# Mutating an antibody against a helix-turn-helix protein

The antibody covered a largely helical surface of a helix-turn-helix type 11 domain-containing protein from Bacteroidota, along with an adjoining loop and strand. This surface mixed exposed arginines and lysines with a pair of glutamates and several aromatic rings. All structures and effects on binding described here came from computational prediction, not from experiments.

Target sequence: MDELKPLDIAHRFIRRLHCESTGTRGELARHLGITPAWVNTYKNKIEELYKVNIQYCRKRETYFVSEDDRKKLPPPYLE

Starting antibody Fv: VH: EVQLQQSGPELEKPGASVKISCMASGYTFTNYRMNWVKQSNGKSLEWIGNIYPGNDFIRYNQKFKDKATLTVDKSSSTAYMQLKSLTSEDSAVYYCARFPTLNFGGIDDAYWGQGTSVTVSS VL: DIVMTQSPATLSVTPGDRVSLSCRASQSDDIDVHWYQQKSHESPRLLIKYGETSDIPSRFSGSGSGSDFTLSINSVEPEDVGVYYCQNDNSNSQTFGSGTKLEIK

Co-folded model of the target and the binder:
């Protein structure tokens, strides 16, 4: 397995967190090319790496972080 | 073999504090979140929170945020939970646990400590 | 918070019976479900994780999707006595059902 592929998926997740525009778990999974259960794995890895709390808003259908936690994430990058 | 060994039973007075330990062995302690679960009346299971020992990141169930404090000691591979301002409602069996996780190496199993009984006398 | 509703509360059976234990989540998205067995005076034991098993008897199986999940035991044995819990593992919380007590009549 390409060791950079998991980093690419995590970066794309983080980019969508910055925009508060991930969609539901199923939609995000499709966009990332992973299963819905794997979304939780990447979410946990991001939380552990950056000490952030990734929450889900059912009304807005998006994952998000608080403004304070967003400052702990790396800046979004272009691919 | 993965083992989670908890400290022994506690009998306390209302208003006191108690600190429960959970010593982990058989795996890399810093790689897995440690969860804490309350079991009341031998039935009701409630998640209290977890801590990631790798960087001390803590997540609490909001119900327990002002009751429980989670810490770890990486050098002894031991997780701790302190309960403060004890009342009779805190009388329960408390477990430490690793929950199942989906990782790049596959799906990890769950592991539970033996439980620690806390009794708060009135 | 996601509520996990288990039914029935108690199930009295004869050895050899085929039984099904139900668990319903209050939402159908962002749900992964695990099943545990807890025998008297013991800690919970994992039976089903992400719909799959290892190191448990083949008579146990899990099924379901969306908000409805089932644990099946195709031939109950006396050693299966205990309480069975479903666990919701989602992005924001861990919640447990109230349990189904399995007993031999």
């Amino acid at each position: 397995m390409d060791e950079l592929k998991p980093l690419d998926i995590a970066h794309r997740f983080i980019r969508r967190l910055h925009c508060e525009s991930t969609g539901t778990r199923g939609e995000l999974a499709r966009h990332l090319g992973i299963t819905p259960a794997w979304v939780n794995t990447y979410k946990n890895k991001i939380e552990e790496l950056y000490k952030v709390n990734i929450q889900y808003c059912r009304k807005r259908e998006t994952y998000f972080v608080s403004e304070d936690d967003r400052k702990k994430l790396p800046p979004p990058y272009l691919e | 073999e993965v083992q989670l060994q908890q400290s022994g039973p506690e009998l306390e007075k209302p208003g006191a504090s108690v600190k429960i330990s959970c010593m982990a062995s058989g795996y890399t302690f810093t790689n897995y979140r440690m969860n804490w679960v309350k079991q009341s009346n031998g039935k009701s299971l409630e998640w209290i929170g977890n801590i990631y020992p790798g960087n001390d990141f803590i997540r609490y169930n909001q119900k327990f945020k002002d009751k429980a404090t989670l810490t770890v000691d990486k050098s002894s591979s031991t997780a701790y939970m302190q309960l403060k301002s004890l009342t009779s409602e805190d009388s329960a069996v408390y477990y430490c646990a690793r929950f199942p996780t989906l990782n790049f190496g596959g799906i990890d199993d769950a592991y539970w400590g033996q439980g620690t009984s806390v009794t708060v006398s009135s | 918070d996601i509520v996990m509703t288990q039914s029935p509360a108690t199930l009295s059976v004869t050895p050899g019976d085929r039984v099904s234990l139900s668990c319903r989540a209050s939402q159908s998205d962002d749900i992964d479900v695990h099943w545990y067995q807890q025998k008297s005076h013991e800690s919970p034991r994992l039976l089903i994780k992400y719909g799959e098993t290892s190191d448990i008897p083949s008579r146990f199986s899990g099924s379901g999707s969306g908000s409805d999940f089932t644990l099946s035991i195709n031939s109950v044995e006396p050693e299966d006595v205990g309480v069975y819990y479903c666990q919701n593992d989602n992005s924001n919380s861990q919640t447990f059902g109230s349990g189904t007590k399995l007993e031999i009549k």

Antibody residues carry the prefix H: for the heavy chain or L: for the light chain, and target residues have no prefix. Numbering is sequential along each chain. A script chose the mutations, and each variant was compared with its parent sequence, the best design up to that point.

## 1. L:Gln27

Placing L:glutamine 27 to tryptophan in the starting sequence shifted predicted binding favorably. In CDR-L1, the glutamine had hydrogen-bonded to Arg58, whereas the tryptophan packed against it. A broad, electron-rich ring suits arginine's flat, positive end, which may explain the gain. Nearby, L:Asp30 traded its salt bridge with Arg25 for contact with Tyr56 and Tyr63. The mutation was carried forward.

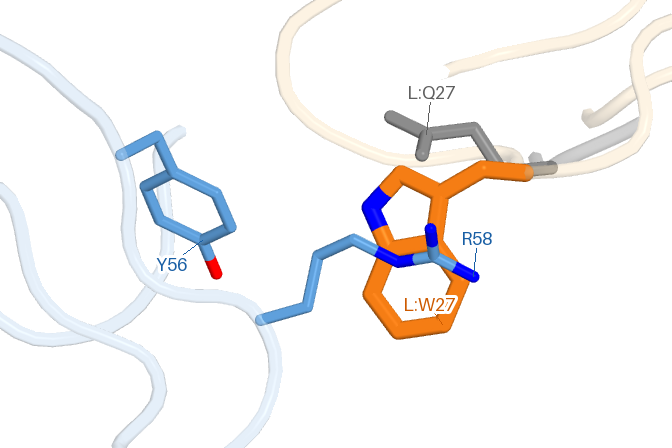
L:glutamine 27 to tryptophan is shown beside Tyr56 and Arg58, with the old side chain gray, the new one orange and target residues blue. In every panel, a dashed line is a polar contact in that particular model; a bond that most other predictions lack is treated as absent in the text.

## 2. H:Asn55 and L:Asp29

The predicted effect of H:asparagine 55 to aspartate with L:aspartate 29 to serine was strongly negative. H:Asn55, in CDR-H2, had hydrogen-bonded to Glu48's backbone, while L:Asp29, in CDR-L1, had bonded to Tyr56 and Arg25's backbone. The variant could not be placed reliably, so its contacts were unknown. Aspartate lacks asparagine's hydrogen-bond donor and might have repelled Glu48, but either mutation could have been responsible. Neither was kept.

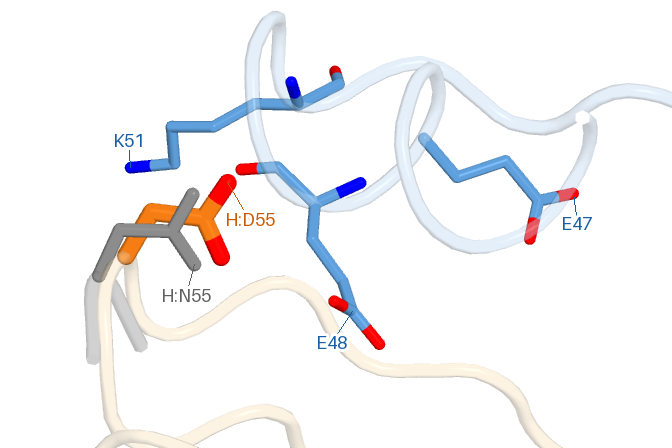
H:asparagine 55 to aspartate is shown near Glu47, Glu48 and Lys51, with the variant laid onto its parent's pose.

## 3. H:Phe57 and H:Phe104

Once H:phenylalanine 57 to glycine and H:phenylalanine 104 to tyrosine were introduced, the antibody was expected to grip far more loosely than the parent sequence. H:Phe57, in CDR-H2, had rested on Lys51, Val52 and Asn53, and H:Phe104, in CDR-H3, on Pro6, Trp38 and Tyr42. No dependable pose emerged. Removing one ring or adding a hydroxyl to the other could plausibly have disrupted this packing. Both mutations were dropped.

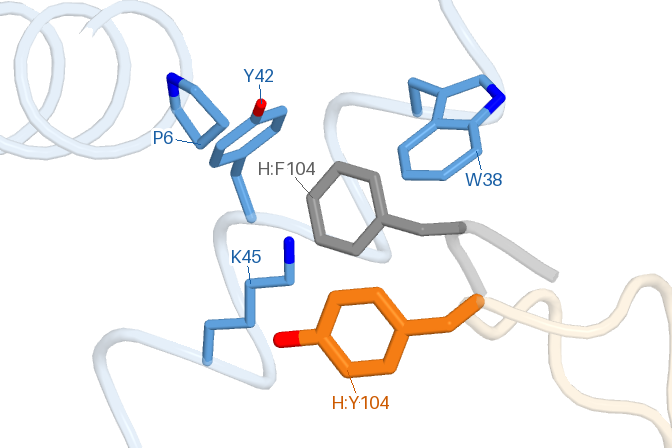
H:phenylalanine 104 to tyrosine is shown with Pro6, Trp38, Tyr42 and Lys45.

## 4. H:Phe57 and L:Asn92

H:phenylalanine 57 to tyrosine and L:asparagine 92 to proline together shifted modelled binding unfavorably. The tyrosine gained a hydrogen bond to Val52's backbone and contacted Glu47 instead of Asn53. In CDR-L3, proline could not replace asparagine's hydrogen bond to Tyr56's backbone and only grazed Lys43. The two effects could not be separated, and the parent sequence stood.

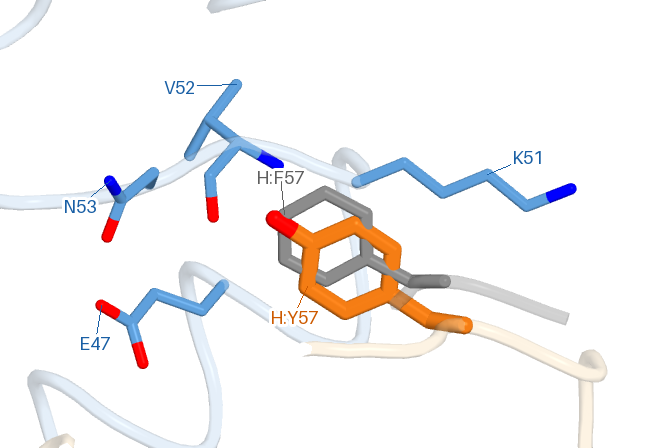
H:phenylalanine 57 to tyrosine is shown with Glu47, Lys51, Val52 and Asn53.

## 5. L:Ile31 and L:Asn90

The computed effect of L:isoleucine 31 to tryptophan with L:asparagine 90 to aspartate was positive. L:Ile31, in CDR-L1, had bonded to Arg25 through its backbone, whereas the tryptophan lay against that arginine. In CDR-L3, L:Asn90 had lacked a stable contact, and the aspartate merely brushed Asn40. Another tryptophan-arginine pairing was an attractive explanation, although added negative charge near a basic surface might also have helped. Both mutations joined the parent sequence.

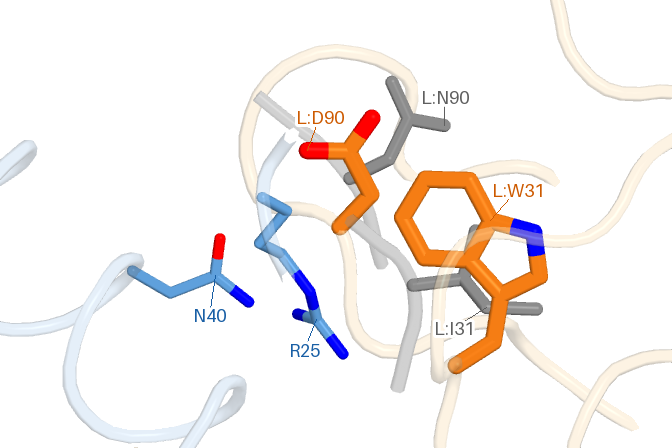
L:isoleucine 31 to tryptophan and L:asparagine 90 to aspartate are shown with Arg25 and Asn40, with the old antibody laid onto the new pose.

## 6. L:Trp27 and L:Trp31

With L:tryptophan 27 to glutamine and L:tryptophan 31 to isoleucine, the predicted grip became much looser. The glutamine still met Arg58 but lost Tyr56, and the isoleucine hardly reached Arg25. L:Asp29 lost its bonds to the backbones of Arg25 and Gly26, although L:Asp32 gained a salt bridge with Arg25. Because L:Asp90 remained, the result suggested that the tryptophans mattered, at least as a pair. The parent sequence kept both.

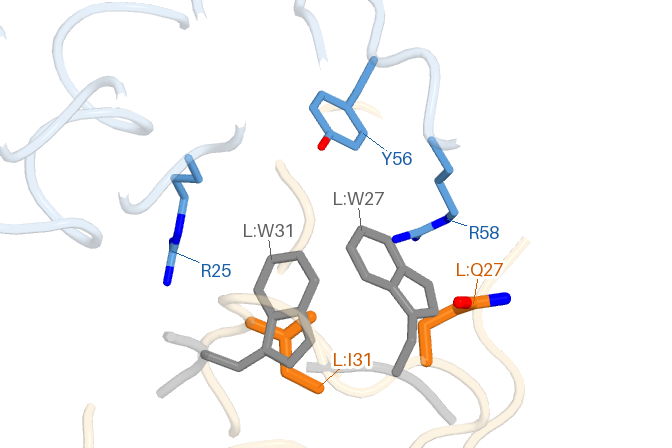
L:tryptophan 27 to glutamine and L:tryptophan 31 to isoleucine are shown with Arg25, Tyr56 and Arg58.

## 7. H:Asn55 and H:Phe57

Placed in the parent sequence, H:asparagine 55 to arginine and H:phenylalanine 57 to leucine shifted predicted binding very unfavorably. The arginine lay against Glu48 and Lys51 without asparagine's hydrogen bonds, and formed no salt bridge with the glutamate. The leucine retained Glu47 but lost Lys51, Val52 and Asn53, probably because it offered less surface than a ring. Neither mutation was retained.

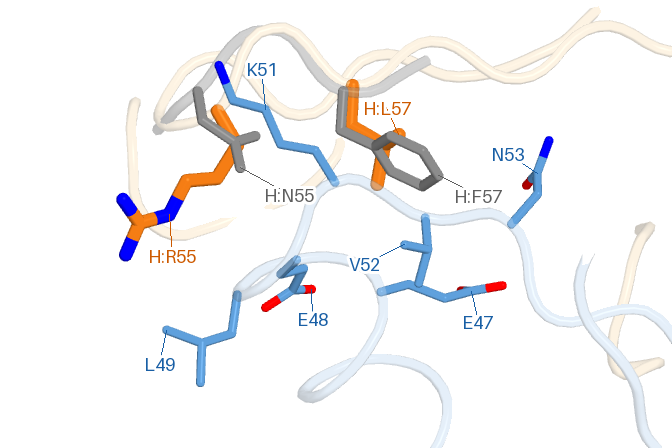
H:asparagine 55 to arginine and H:phenylalanine 57 to leucine are shown with Glu47, Glu48, Leu49, Lys51, Val52 and Asn53.

## 8. H:Phe57

On its own, H:phenylalanine 57 to tyrosine had a negative effect on computed binding. The ring still covered Lys51, Val52 and Asn53 and again gained a hydrogen bond to Val52's backbone, but it lost Glu47. A hydroxyl must shed water to enter an interface, and the new bond may not have repaid that cost. Phenylalanine stayed.

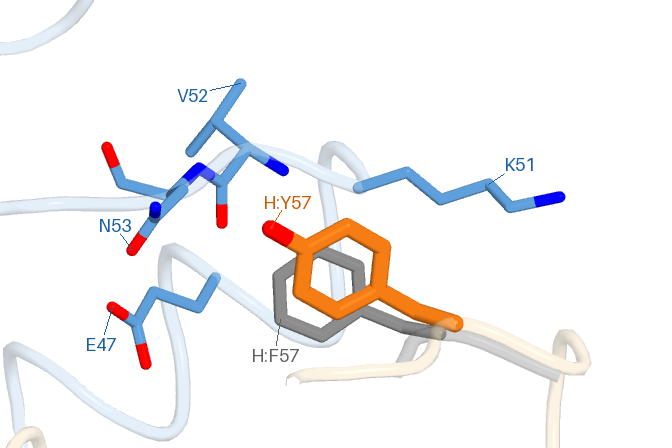
The single mutation H:phenylalanine 57 to tyrosine is shown beside Glu47, Lys51, Val52 and Asn53.

## 9. H:Tyr52 and L:Asp30

After H:tyrosine 52 to serine and L:aspartate 30 to isoleucine, the antibody was expected to hold the target more loosely. In CDR-H2, serine replaced the tyrosine's packing against Glu48 with a hydrogen bond. L:Asp30 had touched Pro36 and bonded through its backbone to Arg25, whereas isoleucine made no lasting contact. Lost packing at either site could have explained the decline, and the variant was discarded.

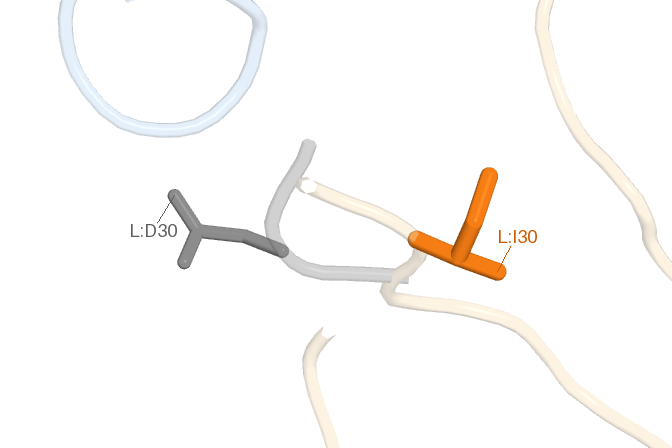
L:aspartate 30 to isoleucine is shown with the old antibody laid onto the new pose and no target residue close enough to draw.

## 10. L:Tyr50

L:tyrosine 50 to phenylalanine left predicted binding about where it was. Either ring at this CDR-L2 position rested on Ala37, suggesting that the hydroxyl contributed little. L:Ser91 gained contact with Asn40 without evident benefit, and the parent sequence kept its tyrosine.

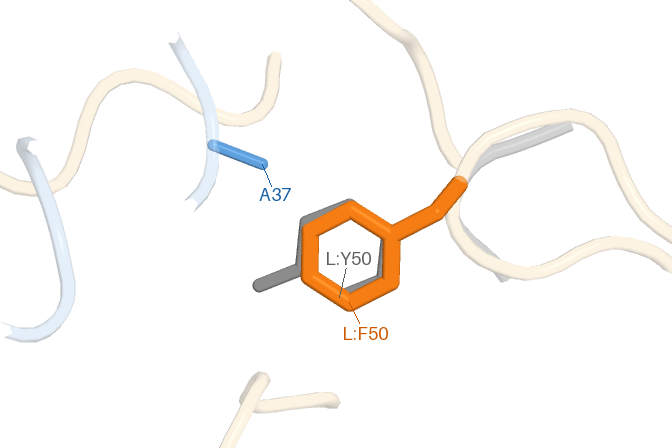
L:tyrosine 50 to phenylalanine is shown beside Ala37.

## 11. H:Leu102 and L:Trp27

The modelled effect of H:leucine 102 to arginine with L:tryptophan 27 to glutamine was strongly negative. In CDR-H3, arginine preserved leucine's contacts with Ala37 and Trp38 and its backbone hydrogen bond to Thr41, but brought charge to a nonpolar patch. The glutamine bonded to Arg58 and lost Tyr56. The pose also moved, and L:Asp29 lost contacts with Arg25. Either mutation might have driven this, and neither was kept.

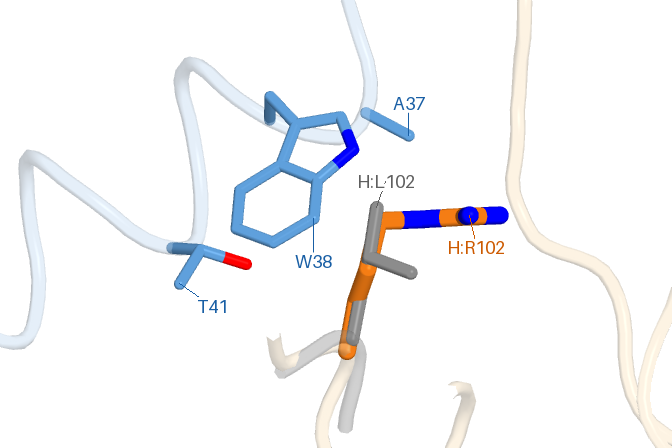
H:leucine 102 to arginine is shown with Ala37, Trp38 and Thr41.

## 12. L:Asp90

Once L:aspartate 90 to leucine was made, the predicted grip loosened. Aspartate had only skimmed Asn40 and leucine found no consistent partner, so direct contacts explained little. Elsewhere, L:Trp31 came away from Arg25, and hydrogen bonds from L:Asp29 to Gly26 and from L:Ser91 to Asn44 disappeared. The aspartate may therefore have helped position the light-chain loops. It was retained.

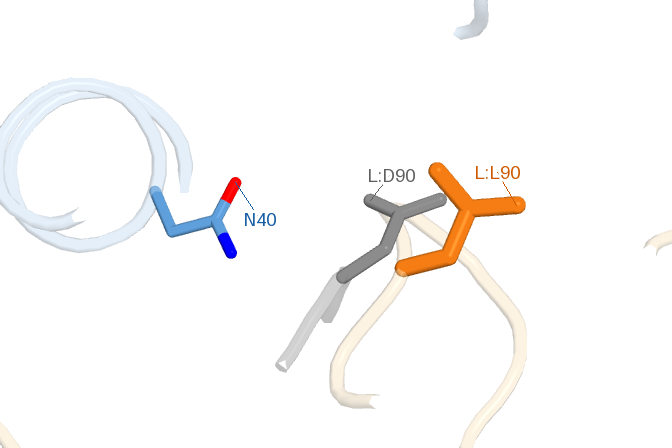
L:aspartate 90 to leucine is shown near Asn40.

## 13. H:Arg33 and L:Trp27

H:arginine 33 to leucine and L:tryptophan 27 to tyrosine shifted computed binding sharply for the worse. H:Arg33, in CDR-H1, had formed salt bridges with Glu47 and Glu48 and leaned on Asn44, whereas leucine scarcely reached Glu48. The tyrosine kept Arg58 but lost Tyr56. Losing the charge pairing was probably costly, although this variant did not isolate it. The parent sequence was unchanged.

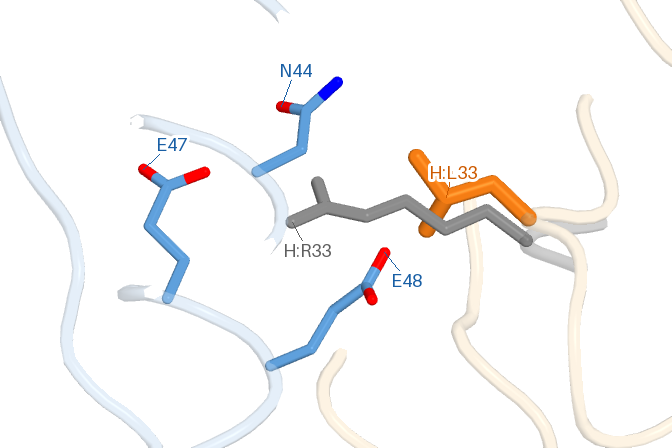
H:arginine 33 to leucine is shown with Asn44, Glu47 and Glu48.

## 14. H:Arg59 and L:Gln94

The effect of H:arginine 59 to isoleucine with L:glutamine 94 to tyrosine on predicted binding was positive. H:Arg59, in CDR-H2, had made a salt bridge with Glu47 and a hydrogen bond to Asn53, but sat near the similarly charged Lys43. Isoleucine simply packed against Asn53. In CDR-L3, the tyrosine lightly touched Asn44, where glutamine had made no stable contact. Relief of repulsion may have outweighed the lost bonds, though the tyrosine could also have contributed. Both mutations were carried forward.

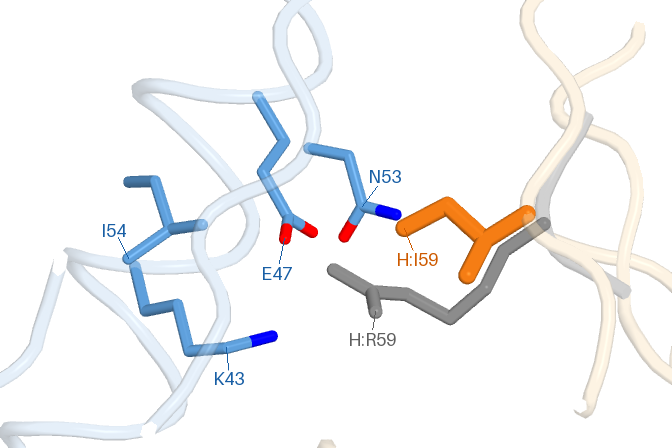
H:arginine 59 to isoleucine is shown with Lys43, Glu47, Asn53 and Ile54.

## 15. H:Arg33 and L:Ser91

With H:arginine 33 to asparagine and L:serine 91 to asparagine, the antibody was expected to grip far more loosely. H:Arg33 had engaged Asn44 and both glutamates, while L:Ser91, in CDR-L3, had hydrogen-bonded to Asn40 and Lys43. The new pose was too uncertain to interpret. Lost charge at one site or added bulk at the other might have been responsible, and both mutations were rejected.

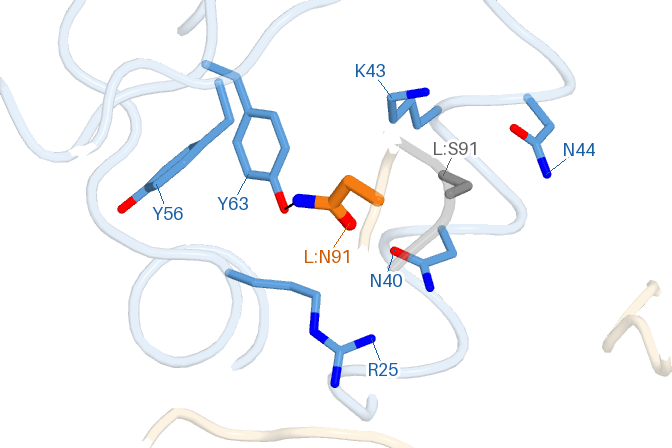
L:serine 91 to asparagine is shown with Arg25, Asn40, Lys43, Asn44, Tyr56 and Tyr63.

## What the predictions favored

Variant 14 was the best design overall, with a confidently modelled interface and far better predicted binding than the start. It carried L:Trp27, L:Trp31, L:Asp90, L:Tyr94 and H:Ile59.

Final antibody Fv: VH: EVQLQQSGPELEKPGASVKISCMASGYTFTNYRMNWVKQSNGKSLEWIGNIYPGNDFIIYNQKFKDKATLTVDKSSSTAYMQLKSLTSEDSAVYYCARFPTLNFGGIDDAYWGQGTSVTVSS VL: DIVMTQSPATLSVTPGDRVSLSCRASWSDDWDVHWYQQKSHESPRLLIKYGETSDIPSRFSGSGSGSDFTLSINSVEPEDVGVYYCQNDDSNSYTFGSGTKLEIK

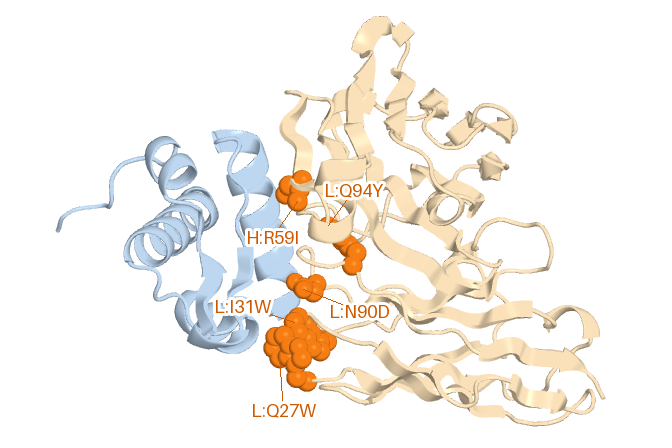
The final complex is shown with the target pale blue, the antibody pale orange and side chains that differ from the start as orange spheres.

On the target's basic side, the predictions favored large aromatic rings, with L:Trp27 against Tyr56 and Arg58 and L:Trp31 against Arg25. Polar residues surrounded them: L:Asp29 bonded to the target's backbone, L:Asp89 formed a salt bridge with Arg25, and L:Ser91 bonded to Asn40 and Lys43.

Around the glutamates, the favored design offered a positive charge at H:Arg33, a neutral hydrogen-bond donor at H:Asn55, rings at H:Tyr52 and H:Phe57, and the uncharged H:Ile59 near Lys43. Nonpolar H:Leu102 and H:Phe104 covered the patch around Trp38.

The clearest things to avoid, each tested alone, were tyrosine in place of H:Phe57 and leucine in place of L:Asp90. Paired mutations also argued, less specifically, against removing the CDR-L1 tryptophans, neutralizing H:Arg33, shrinking H:Phe57, putting charge at H:Asn55 or making the CDR-H3 contacts more polar.